Engineer: What surface does this nanobody cover on YoeB, the Lactobacillaceae mRNA interferase?

The target is MFNVKERRILKKHIKNLKSASLYKTYRKIHNKLETDPLIRTHHFELLAKRGVKPPVYSKRISQDNRIVYSVDLKSKEVIIFSAWWHYSSGNQSLIHNKI

The starting binder is QVQLQESGGGLVQAGGSLRLSCAASGRTFSKLSMGWFRQAPGKEREFVTAILFVPDFTNYADSVKGRFTISRDNAKNTAYLQMNSLKPEDTAVYYCAGQNFKLIEKASEVKYWGQGTQVTVSS

This is the structural model for those sequences.
């Protein structure tokens, strides 16, 4: 089992996911990260390995939103950095369809 | 499509500083991982630095580590390269680079290139 930690910004991301009816999908992926964070589901992708420790991956929540997380296999720790479209306005996030 | 345009290049004395900007046009900057490459005359284009679309994940070539800093401002659709303690060997054309999601590690991974901006460091 992995210890999954969410960065502080995820409080805001989770509010947005709930408003977009994507929170159930987020929780499904979150629960999977506790058991097998490297399983190749939900469009699993390695985002960064060189110069970044531990490695960073993503899984898709929707066409426009990805959960971005690191996996430390030695400490059995997962850190979730982002789960929502980054928008600096602070009040509302836009979901953009893939072009 | 994404179009990238560099600015801020020029002539500077050794030990000086310069800040490059890369403005992106198009719809998806917040999904775009950004990077900088450079090419000196007669040499291959080489990796300088990259930043992931999620902030605070960066990578630097050993030759620039500690002197150069990549950053991004998603509100302005712009990536920046702050270059400090410049040396004559930093003289090159600097190219902004973009890729959807993945951190750029080499030129073959780049999806979008800028036109380049000249940086010349005199002794």
């Amino acid at each position: 089992m992995f210890n999954v930690k969410e960065r502080r910004i995820l409080k805001k991301h989770i509010k947005n996911l709930k408003s977009a009816s994507l929170y159930k999908t987020y929780r499904k992926i979150h629960n999977k990260l506790e058991t097998d964070p490297l399983i190749r589901t939900h469009h699993f992708e390695l985002l960064a390995k060189r110069g970044v420790k531990p490695p960073v991956y993503s899984k898709r929540i929707s066409q426009d939103n990805r959960i971005v997380y690191s996996v430390d296999l030695k400490s059995k720790e997962v850190i979730i950095f982002s789960a929502w479209w980054h928008y600096s306005s602070g009040n509302q996030s836009l979901i953009h369809n893939k072009i | 499509q994404v179009q990238l345009q560099e600015s801020g290049g020029g002539l500077v004395q050794a030990g000086g500083s310069l800040r490059l900007s890369c403005a992106a046009s198009g719809r998806t900057f917040s999904k775009l991982s950004m990077g900088w490459f450079r090419q000196a005359p007669g040499k291959e284009r080489e990796f300088v630095t990259a930043i992931l679309f999620v902030p605070d994940f960066t990578n630097y070539a050993d030759s620039v580590k500690g002197r150069f800093t990549i950053s991004r401002d998603n509100a302005k659709n712009t990536a920046y390269l702050q270059m400090n303690s410049l040396k004559p060997e930093d003289t090159a054309v600097y190219y902004c680079a973009g890729q959807n999601f993945k951190l750029i590690e080499k030129a073959s991974e780049v999806k979008y290139w800028g036109q380049g901006t000249q940086v010349t460091v005199s002794s």

Analyst: A patch of strands and loops, mixing hydrophobic and charged side chains. All structures and binding effects here come from prediction, not laboratory measurement. Numbering is sequential along each chain, with no antibody scheme.

Engineer: The first candidate mutates the binder's V to Q at position 54, N to E at 59, F to L at 101 and L to V at 103. V54, in CDR2, rests on target V68 and S82, while N59 grazes R50 and G51. In CDR3, F101 meets target R66, and L103 touches A48 and forms a backbone hydrogen bond with L47. Does predicted affinity rise or fall?

Analyst: It falls sharply, and no reliable binding arrangement emerges. Polar glutamine may suit V68 poorly, but any of these mutations could contribute.

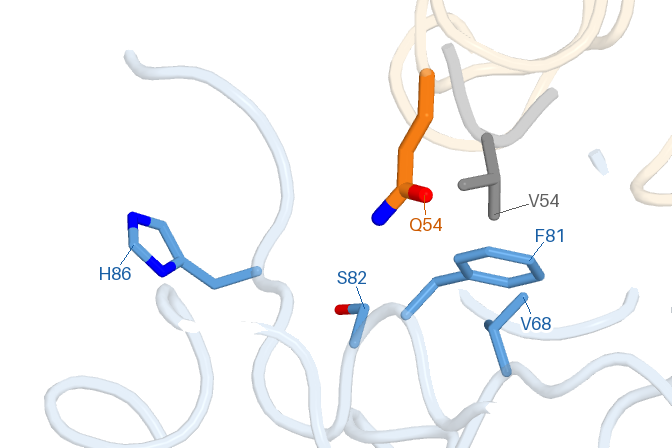
V to Q at position 54 near target V68 and S82, with the old side chain gray, the new orange and the target blue. Here and below, any dashes link polar atoms that lie close in one sampled model; some don't hold up in repeat predictions, and the text doesn't count them.

Engineer: Take R to D at position 27, a CDR1 residue without lasting contact. Is it at least as good as the parent sequence?

Analyst: Yes, a predicted match. D27 only brushes target Y87, so charge seems unimportant here. The parent sequence stays.

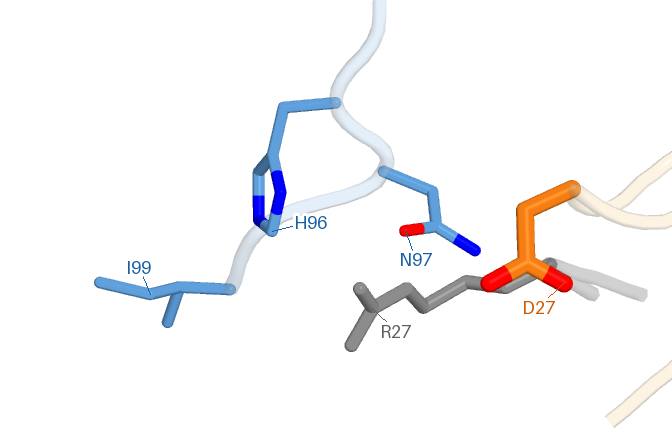
R to D at position 27, with target H96, N97 and I99.

Engineer: How would V to K at 54 with F to Y at 101 fare, changing the residues against target V68 and R66?

Analyst: Likely far worse, with no dependable placement. Burying lysine beside V68 could be costly, though tyrosine may also matter.

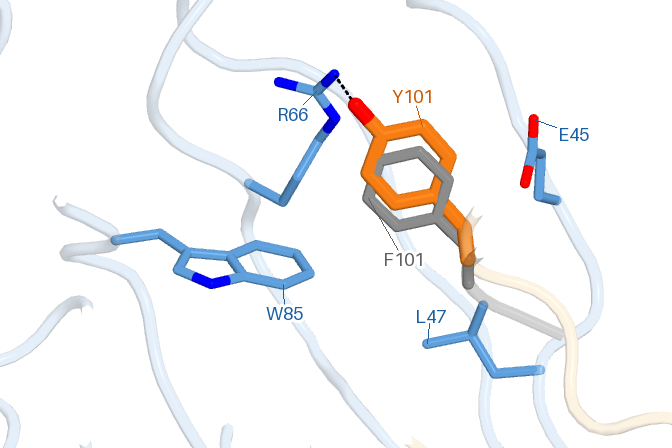
F to Y at position 101, with target L47, R66 and W85.

Engineer: Consider T to S at 28, which has no stable contact, and F to M at 101, against target R66. Up or down?

Analyst: Up, by prediction, making this the parent sequence. M101 settles on target L47, and the binder shifts so its K31 hydrogen-bonds to the D64 backbone and lies against R66, despite their like charges. Flexible methionine may permit that, but both mutations arrive together.

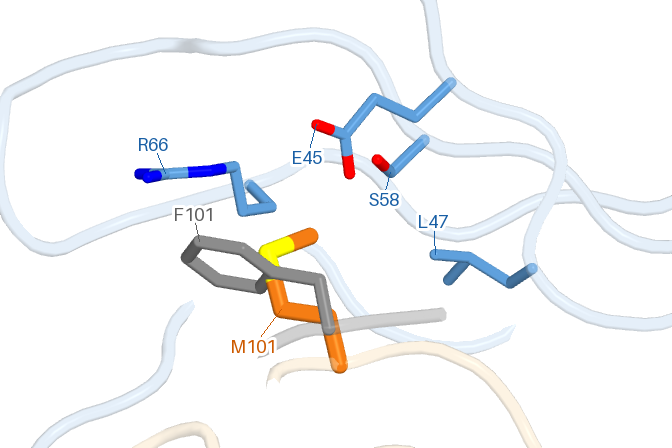
F to M at position 101, with target L47 and R66.

Engineer: Next come K to E at 31, V to I at 54, P to G at 55 and L to I at 103. K31 contacts target D64, R66 and W85; V54, S82 and W85; P55, F81; and L103, L47 and A48. Does this hold level?

Analyst: No, it is predicted to fall far short. E31 keeps only W85, I54 moves to F81 and G55 disengages, while I103 retains its contacts. Several losses could explain it.

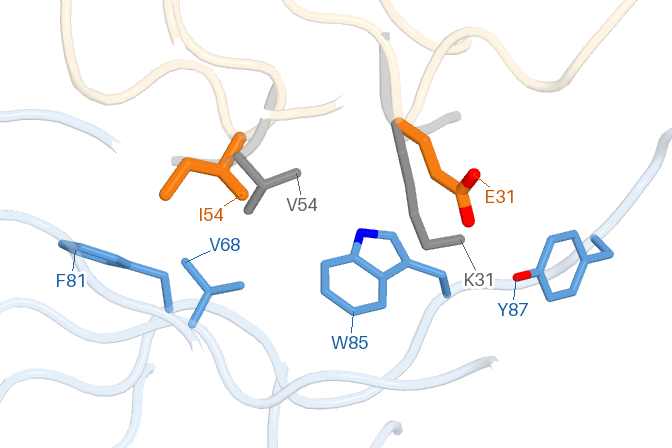
K to E at 31 and V to I at 54 near target F81 and W85, with the old binder overlaid on the new pose.

Engineer: How would M back to F at 101 fare, replacing the side chain on target L47?

Analyst: Likely worse. F101 leans on R66 and W85, and the binder's K31 loses D64 and R66. With S28 unchanged, this supports methionine as a source of the earlier gain.

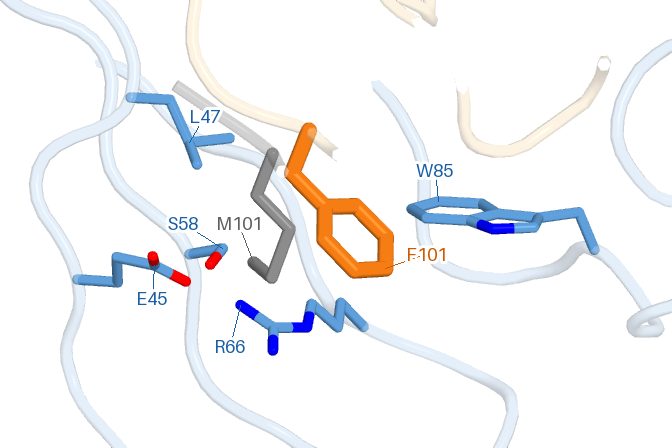
M to F at position 101, with target L47, R66 and W85.

Engineer: Does D to S at 56, a CDR2 position with no steady partner, push affinity up or down?

Analyst: Down, in the prediction. The binder shifts and S56 skims target R7. Negative charge may help nearby, but the contacts don't establish that.

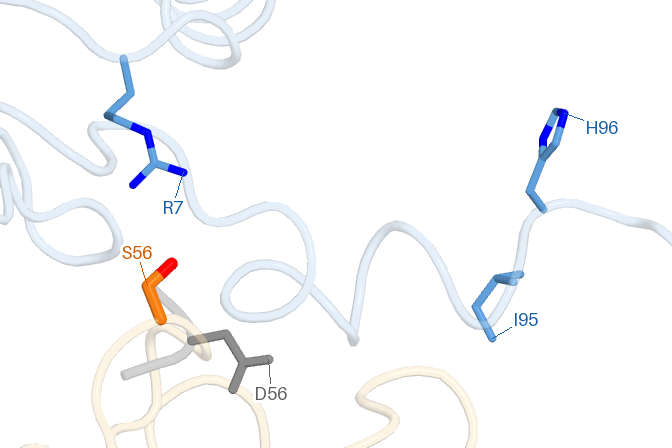
D to S at position 56, with target R7.

Engineer: Take L to I at 52, on target L47, with E to D at 105, which grazes K49. Does that clear the bar?

Analyst: No, predicted binding falls short. I52 keeps L47 and D105 brushes R50, but the binder's K31 leaves R66 and V54 leaves W85. Altered branching or reach may displace the loops.

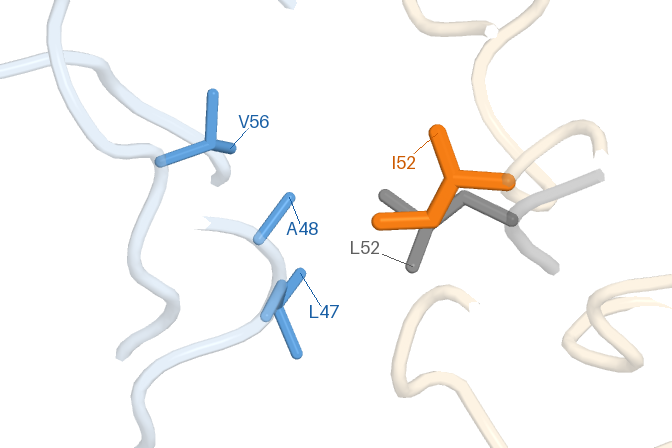
L to I at position 52, with target L47, A48 and V56.

Engineer: How would L to M at 103 fare, where leucine contacts target L47 and A48?

Analyst: Likely better, so it becomes the parent sequence. M103 keeps A48 and the backbone bond to L47. The binder's L52 trades L47 for A48, P55 gains V56, and K31 eases off R66. An unbranched side chain may let CDR2 seat better.

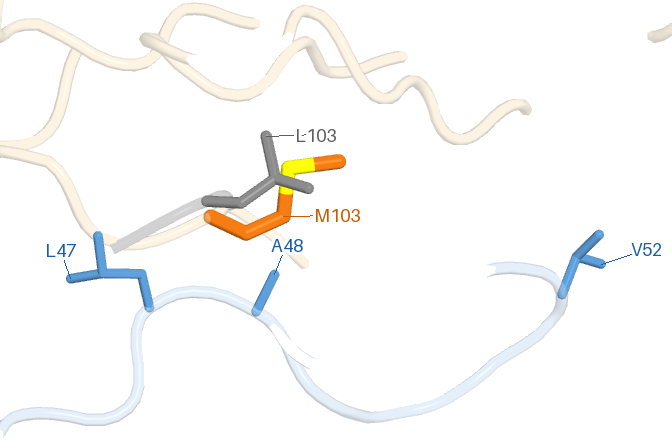
L to M at position 103, with target L47 and A48.

Engineer: Now K to R at 31, F to A at 53, V to I at 54 and M to L at 103. K31 meets target D64 and W85; F53, L47 and W85; V54, V68, S82 and W85; and M103, L47 and A48. Up or down?

Analyst: Far down, as modelled. R31 and L103 preserve their contacts, but A53 disengages, I54 keeps only S82, and the binder's E105 loses a salt bridge to K49. Lost hydrophobic coverage plausibly contributes.

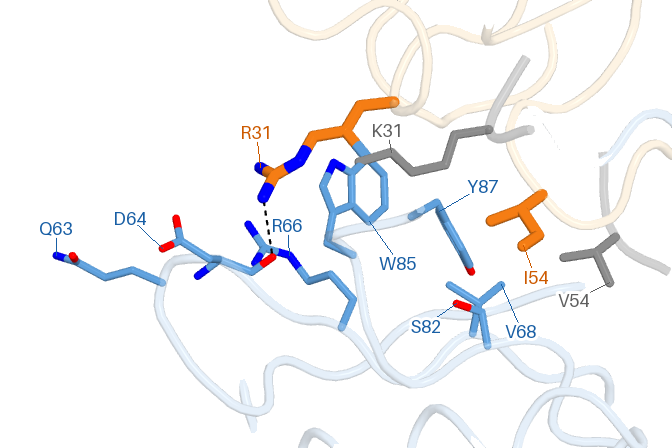
V to I at 54 and K to R at 31, with target D64, S82 and W85.

Engineer: Does V to I at 54 with A to E at 107 match the parent sequence? V54 nestles among target V68, S82 and W85, while A107 in CDR3 has no regular partner.

Analyst: No, it is predicted to be much weaker. I54 loses W85, and E107 stays unengaged. The binder's L52 and P55 leave V56, although D56 gains a salt bridge to R7. Isoleucine may be too bulky.

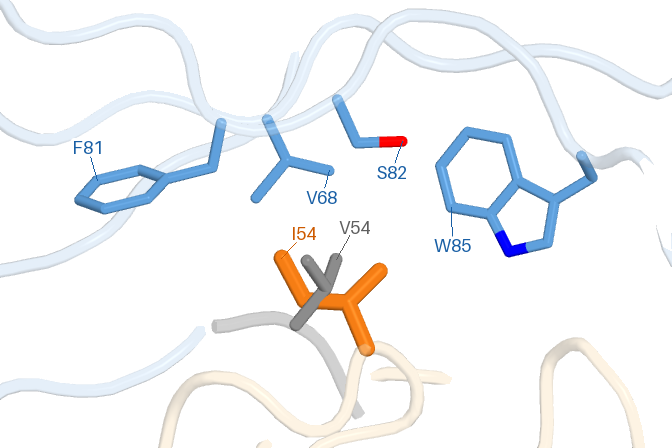
V to I at position 54, with target V68, S82 and W85.

Engineer: How would S to A at 30, D to E at 56, F to Y at 57 and A to E at 107 fare? S30 hydrogen-bonds to target W85 through backbone, F57 rests on K53 and V56, and the others lack steady contacts.

Analyst: Likely better, and all carry into the parent sequence. A30 grazes W85, Y57 keeps both partners, and neither glutamate engages. The binder's E105 settles against K49, while L52 leaves A48 and M101 loosens from L47. The contacts don't explain the gain, but tolerance of E107 here points toward I54 in the previous candidate.

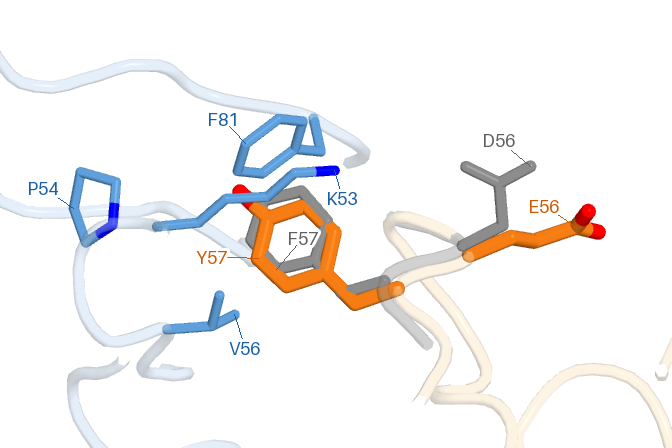
F to Y at 57 and D to E at 56, with target K53 and V56.

Engineer: Does M to N at 101, now lightly touching target E45, L47 and R66, raise or lower affinity?

Analyst: The prediction lowers it. N101 brushes the same residues, but the binder's E105 stops lying against K49. A shorter, polar side chain may support CDR3 less well.

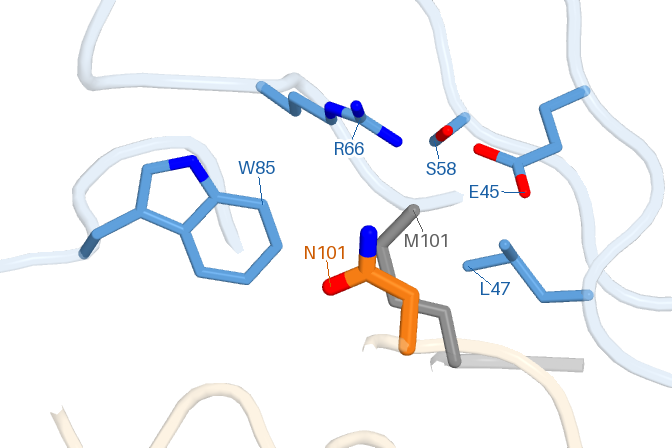
M to N at position 101, with target E45, L47 and R66.

Engineer: P55 sits against target V56 and F81. Does P to S there clear the bar?

Analyst: No, it misses widely in the prediction. S55 disengages, the binder's K31 loses its D64 bond, and V54 loses W85. Proline probably supplies both hydrophobic contact and loop rigidity.

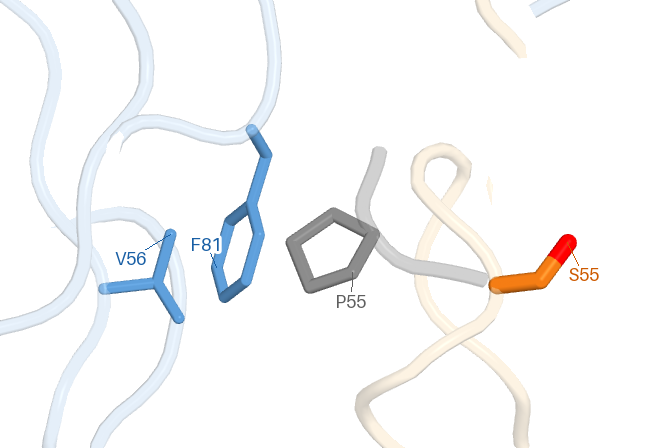
P to S at position 55, with target V56 and F81.

Engineer: How would M to W at 101 fare, where methionine skims target E45, L47 and R66?

Analyst: Likely far worse. W101 presses on R66 and W85. Despite new CDR2 contacts, the binder's F53 leaves L47, and V54 trades V68 and S82 for F81. The large ring seems to dislodge CDR2.

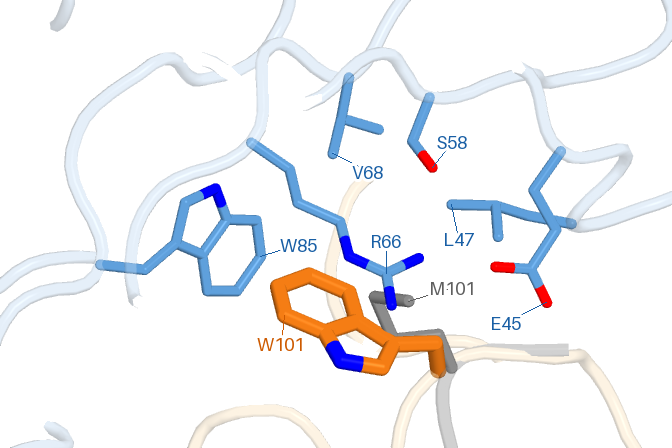
M to W at position 101, with target R66, V68 and W85.

Engineer: Consider L to P at 32, without steady contact, and F to A at 53, against target L47 and W85. Up or down?

Analyst: Down, as computed. P32 stays unengaged and A53 merely grazes W85. CDR1 gains contacts with R66, W85 and Y87, but the binder's K31 loses D64 and V54 loses S82. The missing ring may matter, though proline could too.

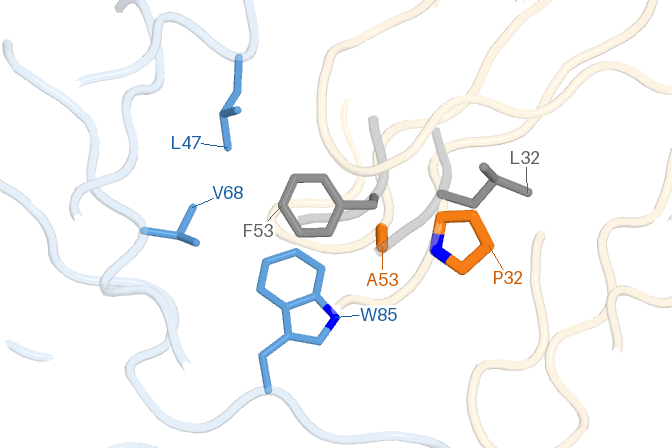
F to A at 53 and L to P at 32, with target L47 and W85.

Engineer: Which design leads overall?

Analyst: The candidate that introduces Y57, predicted to bind far better than the start: QVQLQESGGGLVQAGGSLRLSCAASGRSFAKLSMGWFRQAPGKEREFVTAILFVPEYTNYADSVKGRFTISRDNAKNTAYLQMNSLKPEDTAVYYCAGQNMKMIEKESEVKYWGQGTQVTVSS

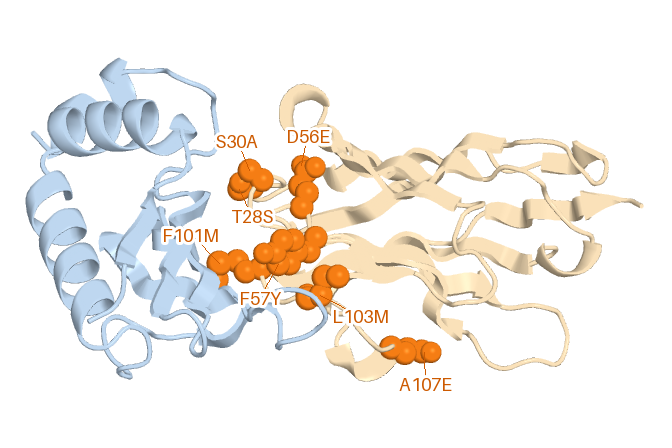
The final complex, with the target pale blue, the binder pale orange and mutated side chains as orange spheres.

Engineer: What does this target want?

Analyst: The predictions favor a snug hydrophobic CDR2: F53 on target L47 and W85, small V54 among V68, S82 and W85, rigid P55 on V56 and F81, and L52 and aromatic Y57 on V56. In CDR3 they favor flexible methionine at 101 and 103, keeping the backbone bond from 103 to target L47. The binder's K31 and E105 add polar links to D64 and K49.

They disfavor serine at 55 or 56, and aromatic rings or asparagine at 101. Larger or polar residues at 54 and alanine at 53 also look risky, though those appear only alongside other mutations.